A minibinder for a MarR family regulator

The binder covers a largely helical surface of a MarR family transcriptional regulator from Bacillota, where aromatic side chains mix with polar and charged ones. Every structure and outcome here comes from structure prediction, and no binding has been measured.

Target sequence: MEKEKSICFSLKRVNHIVERGIHTSLAAAGFDEITNMHGWILGFLYHAQQPVYQKDIESNFGIARSTVTNILQLMEKKGYLTRTTDEHDARLKRLELTELGKRVHLDTIAVIDSAHDTMEAGVTDEERRICFEVLEKICKNVEKITGGE

Starting binder, 92 residues: MFEEVQGLFSLGPNPDFSAIGPYELHKLQKILEKLQKGEKLTESDVEFAKEMKRALESIRRNSKNPFVKRLAEKGLSVIDSIFEKYEEQKRS

Predicted starting complex, target first:
């Protein structure tokens, strides 16, 4: 008999390797690995439909003001965003992405896209179909254990 | 639909449910932009939406935080709308 690994064990191992692969790809492209918060804040600002203030970062992510201030100061120093006092309320700090910040967000997306393409190289359409089928069966079986809660 | 997806950024970098991050939310926003412009969704778009549905269902089911459950429910409503519009596109 070949090695009798459970699918669950293999999924845990593959997920870990994939996550490390993505982090490695981002680092090689020159992106900061210190905090995932850069990516979340860039995305939040990139897709915002209205002006964003520093307090919105605090409330949206549930992060203490001093921590948010430190993160934003670093991002400002890197040139990703600007922080300006609001014209109508001096207590408010308005955040805006710079052109560099917008490019960093889009470049990060592209690096992840490319990493995904590399990871799936040589996987046939039939193999993909079967893989998704198996994963779906596992999800449904887990629902039997949890009661579909 | 854009407002509900914007709200999903409140999930943040939570390692317990890390299947949904800024990359996935960007891709979902792009699908919504296609629909707003009247562009047809591809099978790849629908496949991605199915994966998002699975991830959001898992978050709704497993989270003990009522706020997170409501975020997931709103996200699922967006996914249902995407599927409805895709079915409409196939009929026209």
């Amino acid at each position: 008999m070949e090695k009798e690994k459970s699918i669950c064990f293999s999924l845990k191992r593959v997920n870990h390797i994939v996550e490390r692969g993505i982090h490695t790809s981002l680092a090689a492209a020159g992106f900061d690995e210190i905090t995932n918060m850069h990516g979340w804040i860039l995305g939040f600002l990139y897709h915002a439909q209205q002006p964003v203030y520093q307090k919105d970062i605090e409330s949206n992510f549930g992060i203490a003001r001093s921590t948010v201030t430190n993160i934003l100061q670093l991002m400002e120093k890197k040139g990703y965003l600007t922080r300006t006092t609001d014209e109508h309320d001096a207590r408010l700090k308005r955040l805006e992405l710079t052109e560099l910040g917008k490019r960093v967000h889009l470049d990060t997306i592209a690096v992840i896209d490319s990493a995904h393409d590399t990871m799936e190289a040589g996987v046939t359409d039939e193999e993909r179909r079967i893989c998704f089928e198996v994963l779906e069966k596992i999800c449904k079986n887990v629902e039997k254990i949890t009661g579909g809660e | 639909m854009f407002e509900e997806v914007q709200g999903l950024f409140s999930l943040g970098p939570n390692p317990d449910f890390s299947a949904i991050g800024p990359y996935e939310l960007h891709k979902l926003q792009k699908i919504l932009e296609k629909l707003q412009k009247g562009e047809k969704l591809t099978e790849s778009d629908v496949e991605f939406a199915k994966e998002m549905k699975r991830a959001l269902e898992s978050i709704r089911r497993n989270s003990k935080n009522p706020f997170v459950k409501r975020l997931a429910e709103k996200g699922l409503s967006v996914i249902d709308s995407i599927f409805e519009k895709y079915e409409e596109q196939k009929r026209s």

The binder's first two helices and the loop between them lie over target W40, F44, H47 and their neighbours, while its third helix reaches target F132, E136 and E143. Each round edits the reference, the best design so far.

Round 1 makes P13K and Y23G. Binder loop residue P13 rests on target M37 and W40, while Y23, in helix 2, lies against I109 and I112 and hydrogen-bonds to D113 and H116. Is the variant predicted to bind less well than the reference? Yes, far less well, and it has no reliable placement. Losing the tyrosine's ring and hydroxyl is a plausible cause, but the lysine may contribute.

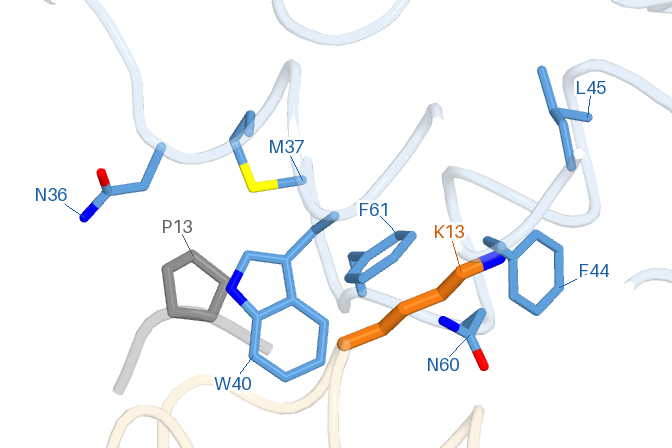
P13K overlaid on the earlier pose near target M37 and W40, with the old side chain gray, the new one orange and target residues blue. Only one of the repeated predictions is pictured each time, with dashes for its possible hydrogen bonds; the description keeps to bonds found in a majority of the models.

Round 2 pairs P13H, at the proline on target M37 and W40, with R54L, at a helix 3 arginine that forms a salt bridge with target E136. Is this neutral for predicted binding? No, it is detrimental. H13 meets target F61 instead, and L54 finds no lasting partner. Either the altered packing or the lost charge pair could be responsible.

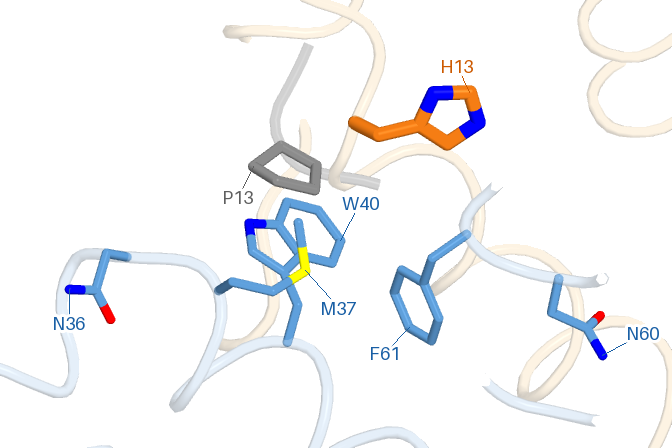
P13H with target M37, W40 and F61.

Round 3 makes P22R in helix 2, where the proline sits against target G39 and W40. Should this improve, impair or maintain binding? It likely maintains it, and the reference stays. R22 keeps both contacts and hydrogen-bonds to target T108, while binder S10 and P13 reach F61. Binder Y23 loses its bond to H116, perhaps cancelling the gains.

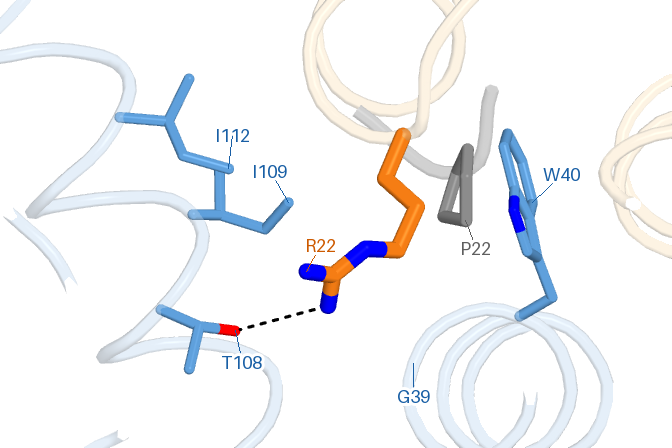
P22R with target G39, W40 and T108.

Round 4 makes L8T in helix 1, at a leucine that only grazes target W40. Is weaker binding expected? Yes, far weaker, with no dependable pose. So marginal a contact does not explain this. Threonine is less hydrophobic and less suited to helices, so it may unsettle the binder's own fold.

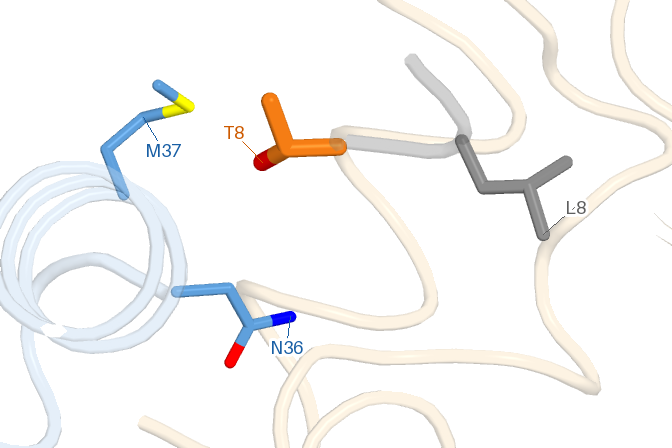
L8T overlaid on the earlier pose, with target N36 and M37.

Round 5 makes F9Y in helix 1. The phenylalanine nestles among target W40, G43, F44 and H47, and its backbone hydrogen-bonds to N60. Is the added hydroxyl neutral in the prediction? No, it is beneficial, and Y9 enters the reference. The ring leaves H47 but keeps its other partners, and a new hydrogen bond to the backbone of G43 probably supplies the gain.

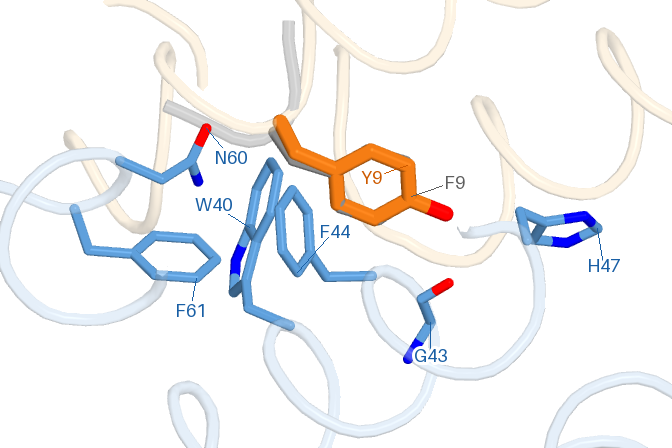
F9Y among target W40, G43, F44, H47 and N60.

Round 6 makes Q6V in helix 1, where the glutamine lies on target F44 and hydrogen-bonds to its backbone. Would binding improve, suffer or hold? It likely suffers. V6 touches F44, H47 and A48, but the wider packing apparently cannot replace a hydrogen bond that valine's side chain is unable to make.

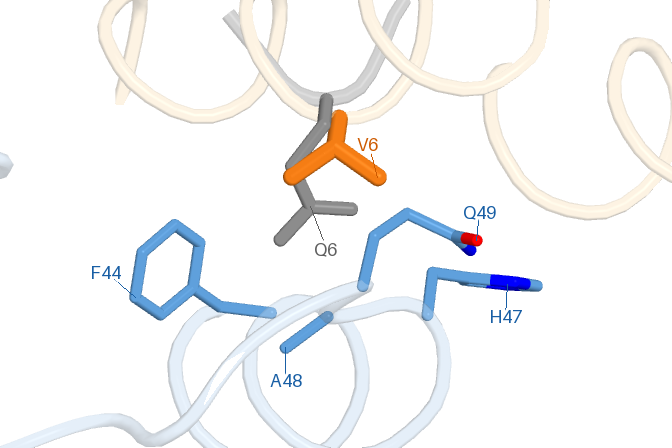
Q6V beside target F44, H47 and A48.

Round 7 tries Q6R at the same glutamine on target F44. Is this variant predicted to bind less well? Yes, much less well, and its position on the target becomes uncertain. Arginine can donate hydrogen bonds, so its extra length or its charge may be the obstacle.

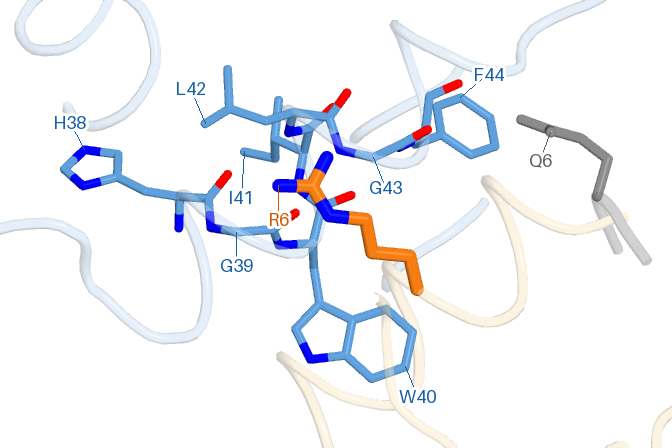
Q6R overlaid on the earlier pose, with target H38 through F44.

Round 8 combines Q6V with P13G, replacing the binder's glutamine on target F44 and its proline on M37 and W40. Is the pair neutral for modelled binding? No, it is strongly detrimental. V6 meets F44 and H47, G13 merely brushes W40, and binder Y9 loses its bonds to G43 and N60, although S10 and F17 gain packing. The drop exceeds that of Q6V alone, suggesting that proline's ring or stiffness matters.

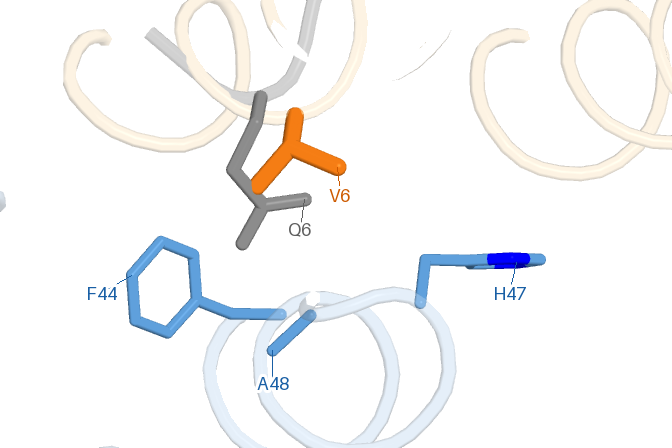
Q6V with target F44, H47 and A48.

Round 9 makes Q6K and Y9F, at the residues that hydrogen-bond to the backbones of target F44 and G43, respectively. What is the forecast: better, worse or unchanged binding? Likely far worse. K6 still touches F44, and F9 still touches W40, G43 and F44, but both bonds are gone, as is the one to N60. Undoing round 5 presumably explains part of the loss, and lysine the rest.

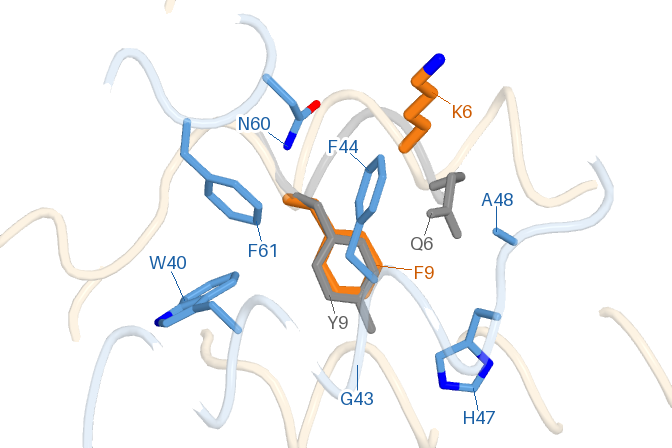
Y9F and Q6K with target W40, G43, F44 and N60.

Round 10 pairs Y9F, at the tyrosine bonded to target G43, with Q29F, at a helix 2 glutamine resting on target H47. Is predicted binding weaker than the reference's? No, it is stronger, and both edits carry forward. F9 loses the bonds to G43 and N60, but both phenylalanines now contact H47. Since Y9F simply restores the starting residue, the gain points to F29, whose flat ring probably covers the histidine better than glutamine does.

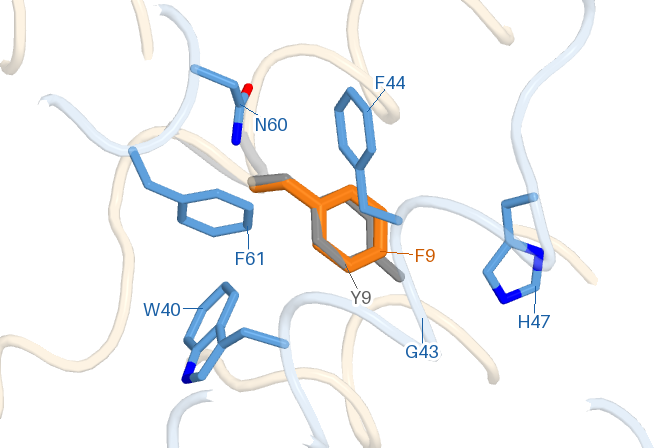
Y9F among target W40, G43, F44 and H47.

Round 11 makes L25A and F29M in helix 2, where the leucine touches target W40 and the phenylalanine H47. Is this neutral for computed binding? No, it is very damaging. A25 has no consistent contact, while M29 stays on H47 and binder Q6 picks up A48. Poorer cover of either target ring could be the cause.

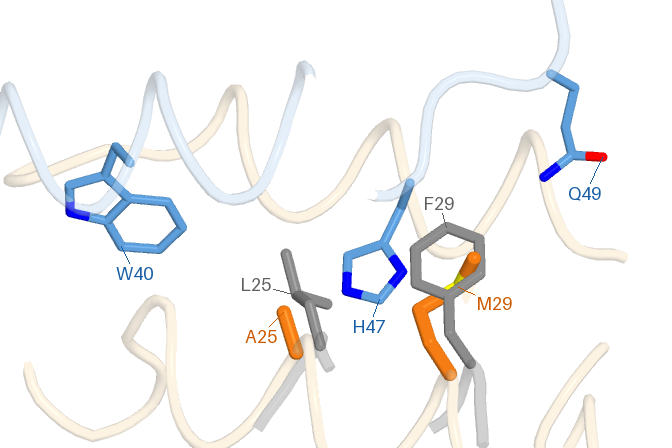
F29M and L25A with target W40 and H47.

Round 12 makes E51H in helix 3, at a glutamate that just skims target F132 in the reference. Is binding expected to rise, fall or hold? It likely holds, and the edit is not kept. H51 makes no persistent contact, so this position seems peripheral.

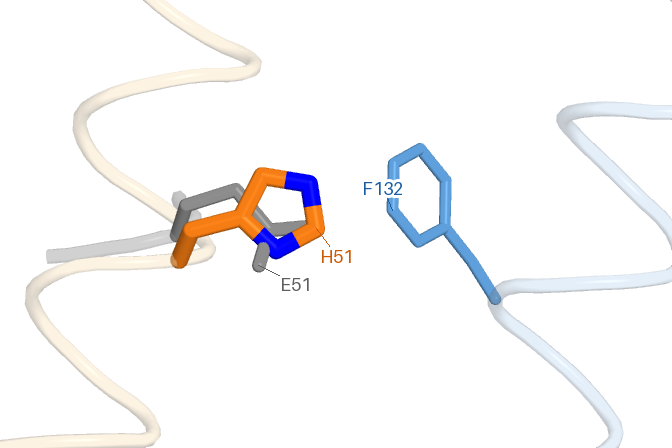
E51H near target F132.

Round 13 returns to Q6V, now alongside binder F9 and F29, with the glutamine still bonded to the backbone of target F44. Is the variant predicted to bind less well? Yes, less well. V6 touches only F44, and binder E3 gains a contact with Q49. As in round 6, the missing hydrogen bond is the probable cost.

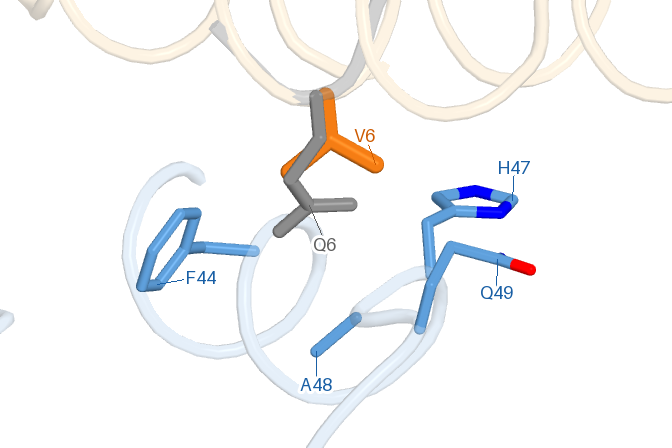
Q6V with target F44, H47, A48 and Q49.

Round 14 makes F9Y and P13G, at the ring among target W40, G43, F44 and H47 and the proline on M37 and W40. Is the predicted effect neutral? No, it is detrimental. Y9 keeps its packing but hydrogen-bonds to H47, not G43, and G13 only grazes M37 and F61. Binder E3 and Q6 gain contacts. Round 8 makes glycine the likelier culprit, though tyrosine is not tested alone beside F29.

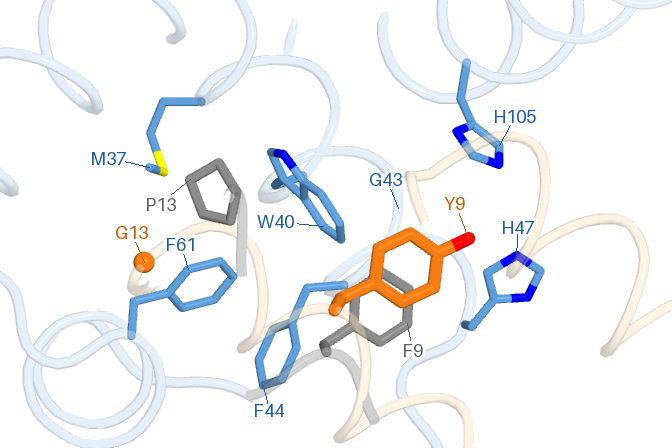
F9Y and P13G with target M37, W40, G43, H47 and F61.

Round 15 makes Q6L and F9T, replacing the glutamine bonded to target F44 and the ring that spans W40 to H47. Would this strengthen, weaken or preserve binding? It likely weakens it greatly. L6 touches F44 and A48 without the bond. T9 keeps W40 and F44, reaches F61 and bonds to N60, but leaves G43 and H47, while binder P13 shifts from M37 and W40 to F61. Threonine may be too small here, although the two edits cannot be separated.

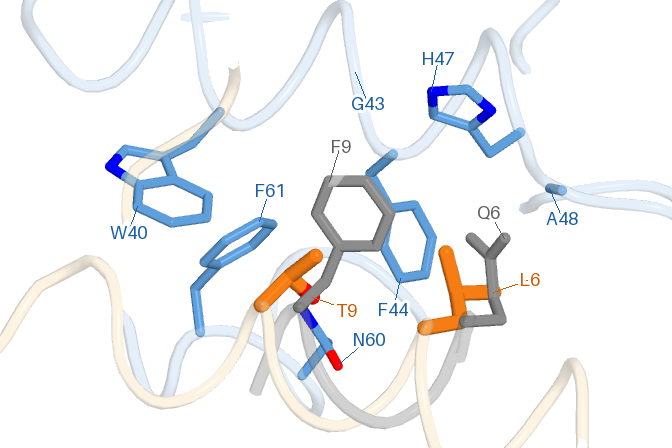
F9T and Q6L with target W40, F44, A48, N60 and F61.

Round 16 makes F29S, at the ring on target H47, and N62Y, at a helix 3 asparagine lightly touching target E143 and T146. Is weaker binding predicted? Yes, far weaker. S29 hydrogen-bonds to H47, and Y62 only brushes V142, E143 and T146. Binder E3 and Q6 gain contacts, but H26 leaves H47 and R61 loses its salt bridge with E143. Either edit could drive these losses.

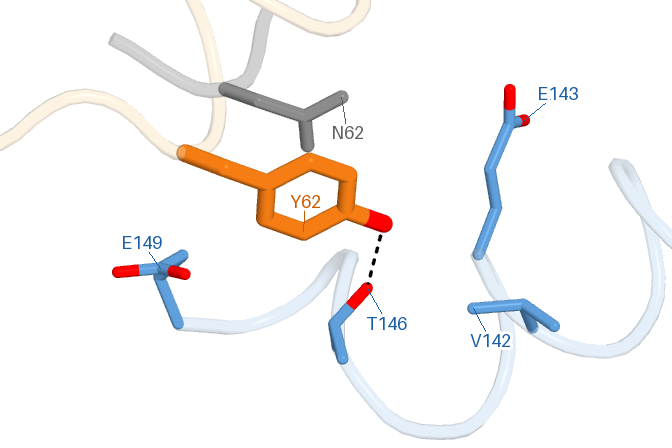
N62Y near target V142, E143 and T146.

The best design overall comes from round 10. It differs from the start only by Q29F, yet is predicted to bind far better, with a confidently modelled interface.

Final binder: MFEEVQGLFSLGPNPDFSAIGPYELHKLFKILEKLQKGEKLTESDVEFAKEMKRALESIRRNSKNPFVKRLAEKGLSVIDSIFEKYEEQKRS

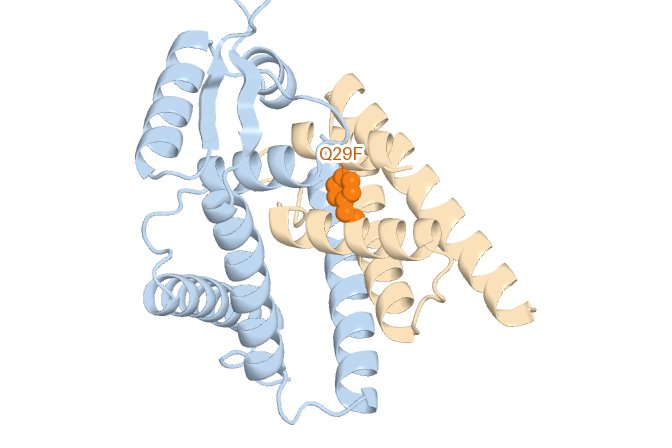
The final complex, with the target pale blue, the binder pale orange and the changed side chain as orange spheres.

The predictions favor a binder that covers target W40, F44 and H47. That means an aromatic ring at binder position 9, phenylalanine at 29 against H47, and glutamine at 6 to bond with the backbone of F44. They also favor keeping L8 and, on evidence from paired edits, P13 and L25 against W40 and Y23 against I109, I112, D113 and H116. Binder S10, H26, E47 and R61 supply polar contacts to target N60, H47 and H105, R128 and E143, respectively, though none is edited directly. Positions 22 and 51 each tolerate the one replacement tried. The predictions argue against valine or a positive charge at 6, threonine at 8, glycine at 13 and, less certainly, small side chains at 9, 23, 25 and 29.